# Nanobody replacements against a CENP-V/GFA domain-containing protein

The target is a CENP-V/GFA domain-containing protein from Lecanorineae.

Target sequence: MSNSESPANVWYEANCHCGAIKYKVNVPSLETQKVTNCNCSICCKNGYLNVYPKRTDVVFHKGEDHMKGYLFGEERCMHKFCPTCGSSLFVDPHMDDPELIVVNVRMFKDIDVDKLELWKYDGFNRLQPRYDV

Starting nanobody, numbered sequentially along the chain: QVQLQESGGGLVQAGGSLRLSCAVSGSSSPMDVMGWYRQAPGKQREFVASILKVGYREYRDSVKGRFTISRDNAKNTVYLQMNSLKPEDTAVYYCNALQSVSYDSYDFYDYWGQGTQVTVSS

Structure prediction before any mutation:
């Protein structure tokens, strides 16, 4: 008899394209959860496919201090990217969520993006402010 | 039929605290997004805070650091802890819930409570 529990978390290895930034992320298996596909302008422009680990469930192997940030959302959020290769890694909500961070699963090693189950979230209409894009 | 019921409003002195609650009935599934909006007399309804099913939170700039949104998915309930209240926070606070029609579209059902009055006296 299997006592069906919540899906166990898995550590995913991740890196930017050039490899200057390497980290791992602990989230439920991508096969057992829906990944958020938000249509807000920053997510659309950068191709974000999002999961929301605790900040302590993101552990850097190297390059954390190499990331650059772009503040948006009335300076409530920071889009973090690799300045060498341009890869989009995280949205950091700053004080809005001291526990969770937005992680772009496109940076995960060895995943098949076409096999992800997606949840389409209408950030364009729900999130403020809107940008002229 | 989905219904949202707010509670916890009232009269409080400036600098005080209130905790709003909103229970969702008529759905066995947690809402995809829950949130709070407010409307002062003669003003447009404005966003206050939201929280996704997974716990990711967003706030209006003027309330961050003072207000905390949280949710209990098992009880299908959202909370707004309001600290350091100011007279400017006086408004009717509305609970909002959003449920996607399908996970392959951006269409959603949009549910609203009746509102609960918050009055902050100086």
């Amino acid at each position: 008899m299997s006592n069906s529990e919540s899906p166990a978390n898995v550590w995913y290895e991740a890196n930017c394209h050039c490899g200057a930034i390497k980290y791992k992320v602990n989230v439920p298996s991508l096969e057992t959860q829906k990944v958020t596909n938000c249509n807000c302008s920053i997510c659309c422009k950068n191709g974000y496919l999002n999961v929301y680990p605790k900040r302590t469930d993101v552990v850097f192997h190297k390059g954390e201090d190499h990331m650059k940030g772009y503040l948006f959302g009335e300076e409530r959020c920071m889009h973090k990217f690799c300045p060498t290769c341009g890869s989009s890694l995280f949205v950091d909500p700053h004080m809005d969520d001291p526990e969770l961070i937005v992680v772009n699963v496109r940076m995960f090693k060895d995943i098949d993006v076409d096999k992800l189950e997606l949840w389409k979230y209408d950030g364009f209409n729900r999130l403020q402010p809107r940008y002229d894009v | 039929q989905v219904q949202l019921q707010e509670s916890g409003g009232g009269l409080v002195q400036a600098g005080g605290s209130l905790r709003l609650s909103c229970a969702v009935s008529g759905s066995s599934s947690p809402m995809d997004v829950m949130g709070w909006y407010r409307q002062a007399p003669g003003k447009q309804r404005e966003f206050v805070a939201s929280i996704l099913k997974v716990g990711y939170r967003e706030y209006r700039d003027s309330v961050k650091g003072r207000f905390t949104i949280s949710r209990d998915n098992a009880k299908n309930t959202v909370y707004l802890q309001m600290n350091s209240l100011k007279p400017e926070d006086t408004a009717v606070y509305y609970c909002n819930a959003l449920q996607s029609v399908s996970y392959d579209s951006y269409d959603f059902y949009d549910y609203w409570g009746q509102g609960t009055q918050v009055t902050v006296s100086s």

All structures and binding effects here are computed rather than measured, and may be mistaken.

## Step 1: Y106R

Q: How would you characterise the impact of Y106R on the bound state?

A: The bound state is predicted to be destabilised. Binder Y106, in CDR3, lies against target N39, K120, Y121 and D122, whereas the arginine variant cannot be placed reliably. This patch probably suits an aromatic ring better than a flexible, charged chain. The starting design remains the running best.

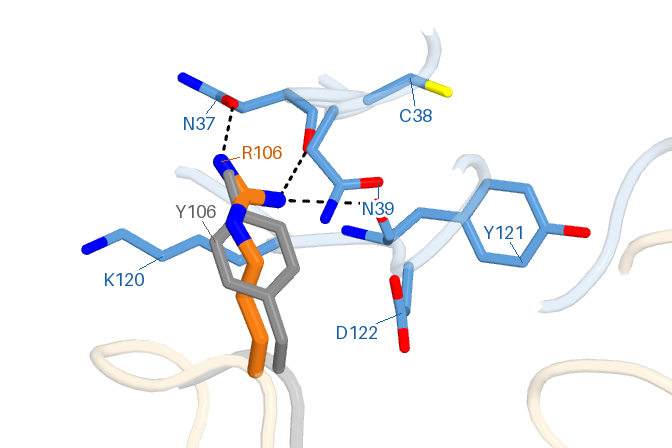
Y106R near target N39, K120, Y121 and D122, with the old side chain gray, the new one orange and target residues blue. Throughout, dashed lines are the polar contacts of just the one model drawn; only those that persist from model to model count as bonds in the text.

## Step 2: R57N

Q: Compared with the running best, does R57N improve binding?

A: No, predicted binding declines. Binder R57, in CDR2, makes a salt bridge and a backbone hydrogen bond with target D97. With asparagine the pose is uncertain, perhaps because a short, neutral side chain cannot supply that charge pairing.

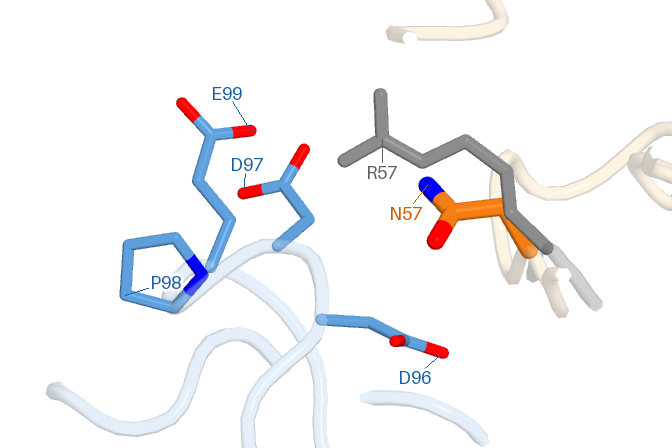
R57N beside target D96, D97 and P98.

## Step 3: Y59N

Q: Does the Y59N variant still hold onto the target as well as before?

A: Yes, and it is predicted to hold even better. This CDR2 position keeps its backbone hydrogen bond to target R76 but stops resting on target D96. The ring seems dispensable, though the contacts do not explain the gain. Y59N enters the running best.

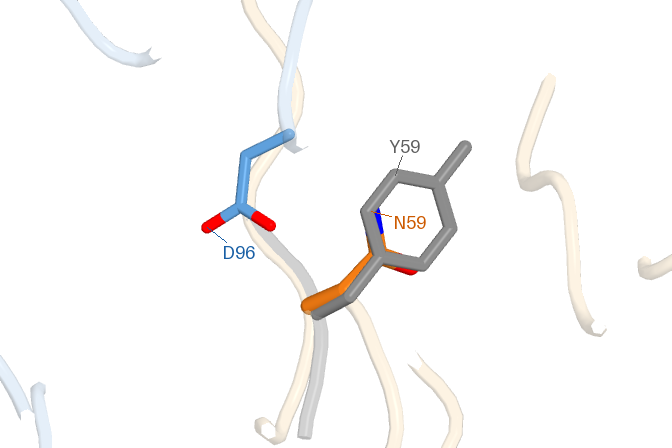
Y59N next to target D96.

## Step 4: G55D+N59V+Y106R

Q: What does G55D+N59V+Y106R do to the bound state?

A: It is predicted to be strongly destabilised, and no dependable pose emerges. In the running best, binder G55 grazes target D97 and L100, and binder N59 bonds to target R76. Aspartate at 55 might repel D97, and Y106R is already unfavourable alone, but the individual effects cannot be separated here.

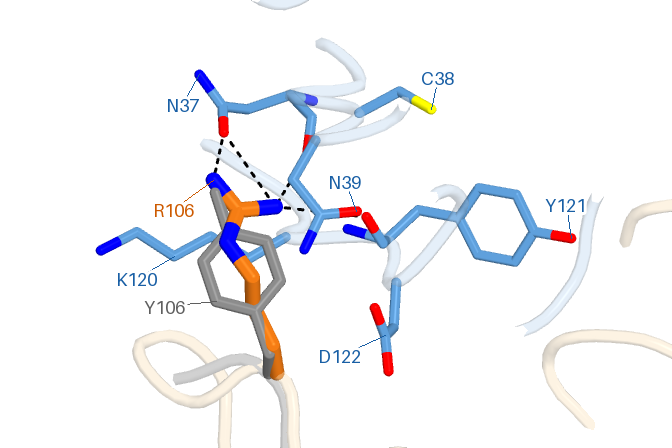
Y106R among target N37, N39, K120, Y121 and D122.

## Step 5: R57K

Q: Does the R57K version bind better than the running best?

A: No, predicted binding is on a par. Lysine keeps the backbone hydrogen bond to target D97 and lies against it, although the salt bridge disappears. Together with R57N, this suggests that a long, positive side chain matters more than that exact bridge. The running best keeps R57.

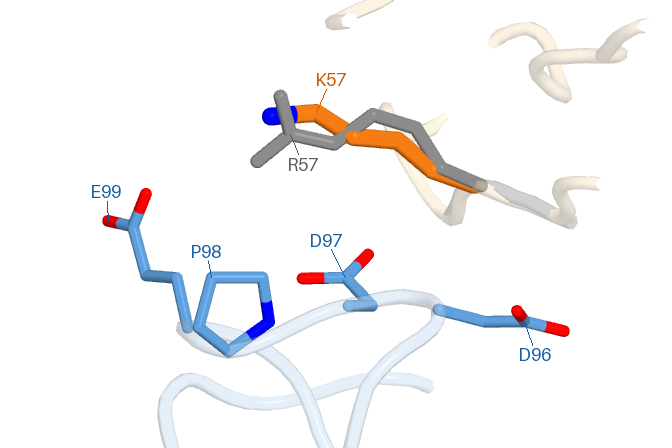
R57K beside target D96, D97 and P98.

## Step 6: L98V+D104T+F108M

Q: Does L98V+D104T+F108M hold onto the target as well as before?

A: Yes, and better in the prediction, so these CDR3 replacements join the running best. Binder F108 only brushes target D122, whereas M108 nestles against target W119, Y121, D122 and R126. Binder V98 still meets R126, and position 104 still skims target K120.

Hydrogen bonds from binder N96 to target R126 and from binder Y103 to target K120 are lost. Flexible methionine may compensate by fitting the surface more closely, but its effect is not isolated.

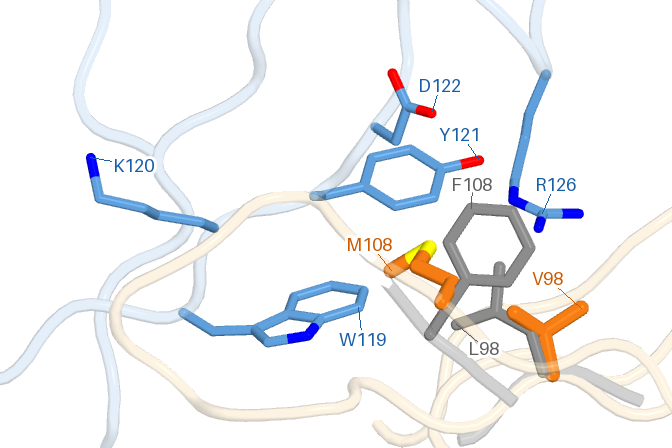
F108M and L98V with target W119, Y121, D122 and R126.

## Step 7: D32G+V33P+V54G

Q: How does D32G+V33P+V54G affect the bound state?

A: The modelled bound state is greatly destabilised, leaving the pose unresolved. Beforehand, binder D32 and V33 in CDR1 lean on target W119, V33 also meets target Y121, and binder V54 touches target Y52. The glycines remove side chains from these aromatic surfaces and proline restricts the backbone, so any of them could contribute.

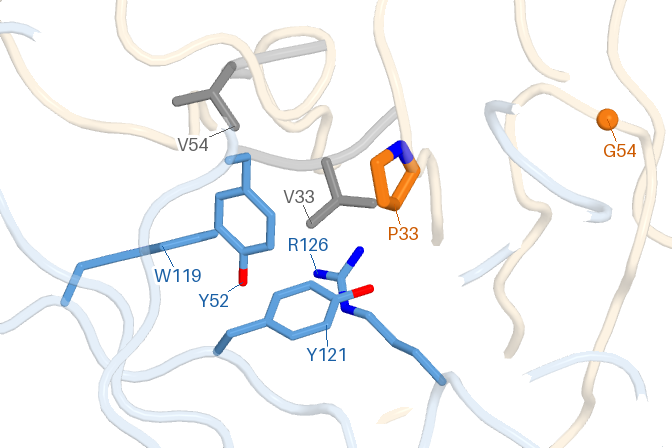
V33P and V54G near target Y52, W119 and Y121.

## Step 8: K53E+N59Y+V98L

Q: Compared with the running best, does K53E+N59Y+V98L improve binding?

A: No, predicted binding declines sharply. Binder N59 by now has a backbone hydrogen bond to target D96, which tyrosine only grazes. Position 98 keeps touching target R126, and position 53 has no stable contact either way.

Binder K64 gains contact with target R76, but binder Y56 and R57 lose their packing against target D97, and R57 its backbone bond. The charge reversal at 53 might disfavour this acidic loop from a distance, though it is not tested alone.

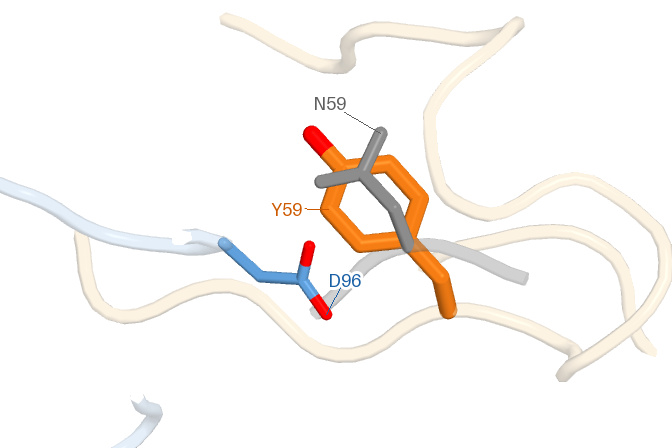
N59Y next to target D96.

## Step 9: V54L+G55E+N59L

Q: Does V54L+G55E+N59L keep the same hold on the target?

A: No, it is expected to hold far less well, and its placement is unclear. In the running best, binder V54 meets target Y52, G55 skims target D97 and L100, and N59 bonds to target D96. As in step 4, an acid replacing glycine near D97 may bring crowding or repulsion, but the accompanying replacements could also be responsible.

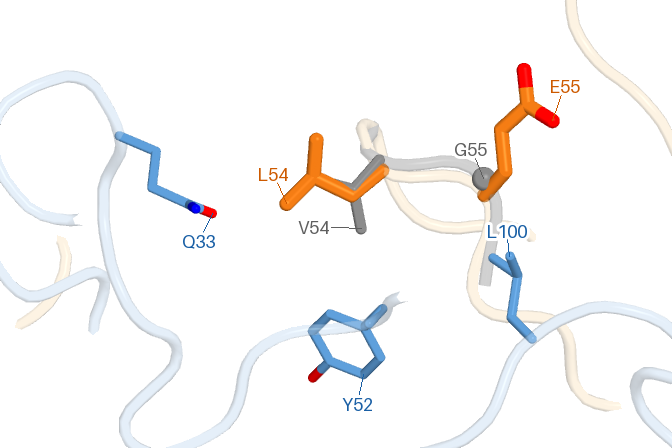
V54L and G55E laid onto the earlier design's pose, near target Q33, Y52 and L100.

## Step 10: E58N

Q: How would you characterise the impact of E58N on the bound state?

A: The predicted bound state is essentially unaltered. Binder E58, in CDR2, forms a salt bridge with target R76 but sits near the like charge of target D96. Asparagine instead rests on target L127. Losing both an attraction and a repulsion plausibly evens out. The running best keeps E58.

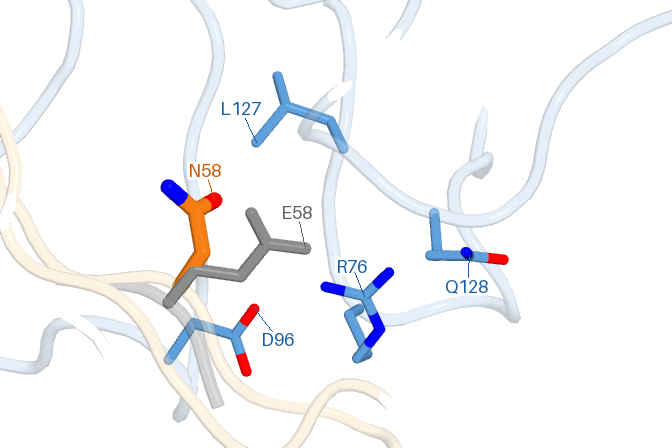
E58N among target R76, D96 and L127.

## Step 11: Y56Q+R57L+E58S

Q: Does Y56Q+R57L+E58S bind better than the running best?

A: No, computed binding falls steeply, with no trustworthy pose. Binder Y56 ordinarily sits against target Y52, P93, D97, L100 and V102, while binder R57 and E58 pair with target D97 and R76. Since E58N changes little, losing the ring and the positive charge seems the likelier cause.

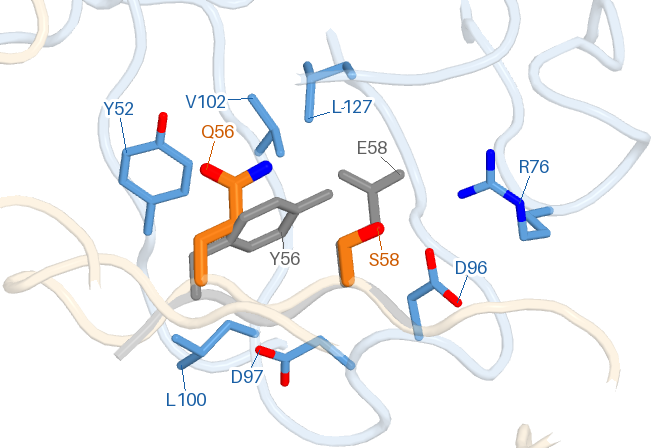
Y56Q and E58S laid onto the earlier design's pose, near target Y52, R76, D97 and V102.

## Step 12: E58N+Y103K+S105D

Q: Does E58N+Y103K+S105D hold onto the target as well as before?

A: Yes, its predicted hold is even better, and it becomes the running best. In CDR3, Y103K trades packing against target K34 for a salt bridge with target E117. Binder N58 gives up the bridge to target R76 and the like charge beside target D96, while position 105 still just brushes target K120. The new bridge may explain the gain, but Y103K is not tested alone.

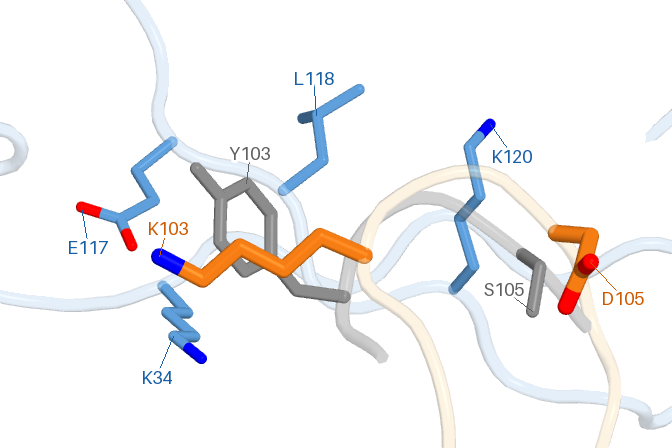
Y103K and S105D with target K34, E117 and K120.

## Step 13: S100D

Q: What does S100D do to the bound state?

A: It is predicted to be severely destabilised. Binder S100, in CDR3, hydrogen-bonds to target W119. Aspartate makes no lasting contact, and the nanobody adopts a different pose. This site probably accommodates a small, neutral hydroxyl more readily than a charged group that is costly to strip of water.

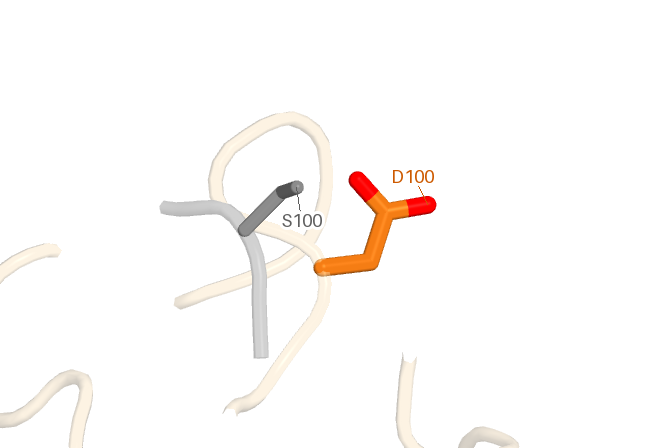
S100D with the earlier binder laid onto the variant's pose, and no target residue near enough to draw.

## Step 14: L52V+V54M+R57H

Q: Compared with the running best, does L52V+V54M+R57H improve binding?

A: No, predicted binding drops a long way, and the variant has no reliable placement. Binder L52 spans target Y52, W119 and Y121, with binder V54 also on target Y52. Valine may fall short, methionine may crowd the site, and mostly neutral histidine is unlikely to keep the salt bridge to target D97.

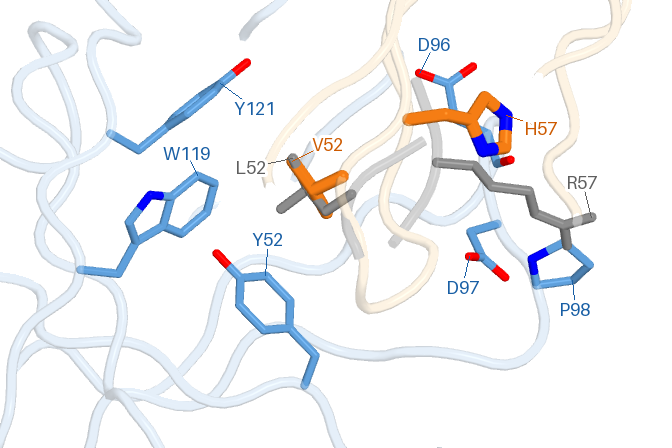
R57H and L52V near target Y52, D97, W119 and Y121.

## Step 15: Y56W+R57K+Y106L

Q: Does Y56W+R57K+Y106L keep the same hold on the target?

A: No, its modelled hold is much weaker. Binder W56 retains target Y52, P93 and V102 but loses D97 and L100, and binder K57 hardly reaches D97. Binder L106 keeps target K120 and D122 but loses N39, Y121 and tyrosine's hydrogen bond to N37.

Binder N58 and N59 gain bonds to target R76, yet binder L52 leaves target Y52 and binder K103 loses its salt bridge. Because R57K alone is tolerated in step 5, the tyrosine replacements are the likelier causes.

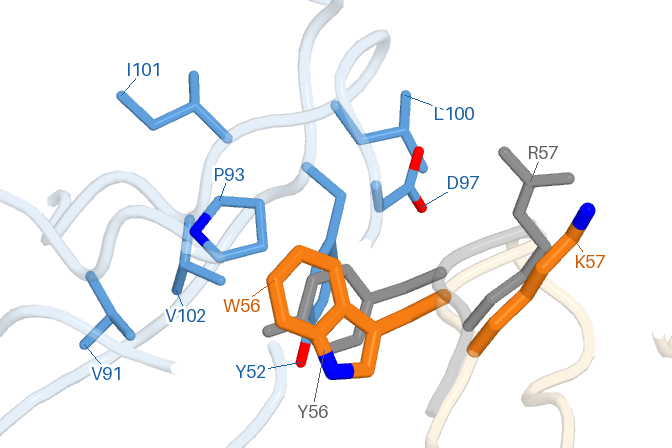
Y56W and R57K among target Y52, P93, D97, L100 and V102.

## Step 16: Y56V+K103V+Y106L

Q: How does Y56V+K103V+Y106L affect the bound state?

A: It is predicted to be heavily destabilised, with no convincing pose. Smaller aliphatic side chains replace both broadly packed binder tyrosines, and valine at 103 cannot pair with the charge of target E117. Lost surface coverage and lost polar bonds probably both contribute. The running best is unchanged.

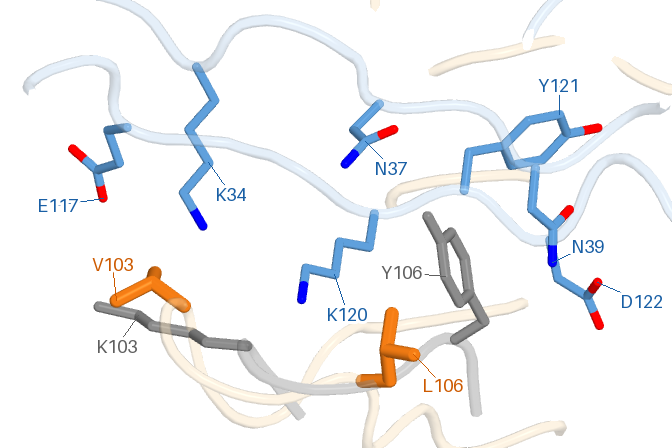
Y106L and K103V near target N37, E117, K120 and Y121.

## The final design

The overall best comes from step 12 and carries E58N+Y59N+L98V+Y103K+D104T+S105D+F108M. It is predicted to bind far better than the start, with a confidently modelled interface.

Final sequence: QVQLQESGGGLVQAGGSLRLSCAVSGSSSPMDVMGWYRQAPGKQREFVASILKVGYRNNRDSVKGRFTISRDNAKNTVYLQMNSLKPEDTAVYYCNAVQSVSKTDYDMYDYWGQGTQVTVSS

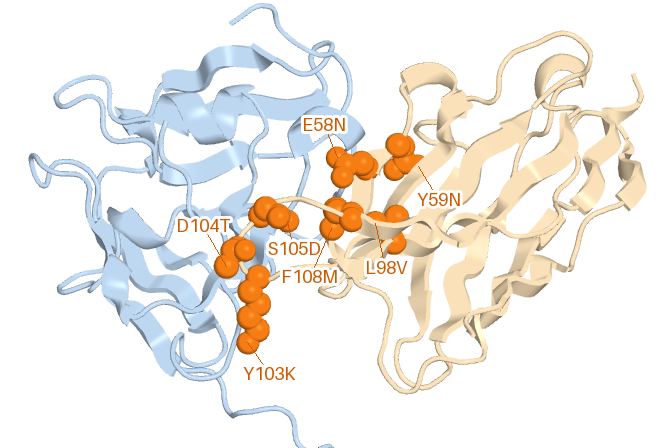
The whole final complex, with the target pale blue, the binder pale orange and side chains that differ from the start as orange spheres.

## What this target wants from a binder

The predictions favour hydrophobic cover for target Y52, W119 and Y121, supplied by binder V33, L52, V54 and M108. They also favour tyrosines at binder 56 and 106, serine at 100 to bond with target W119, and asparagine over tyrosine at 59. Around this core, a long, positive side chain at binder 57 suits target D97, while binder K103 pairs with target E117 and binder D110 with target R126.

The clearest things to avoid are aspartate at binder 100, arginine at 106 and asparagine at 57. Acids at 55, other residues in place of Y56, and trimming the hydrophobic core also look unfavourable, although that evidence comes only from combined replacements.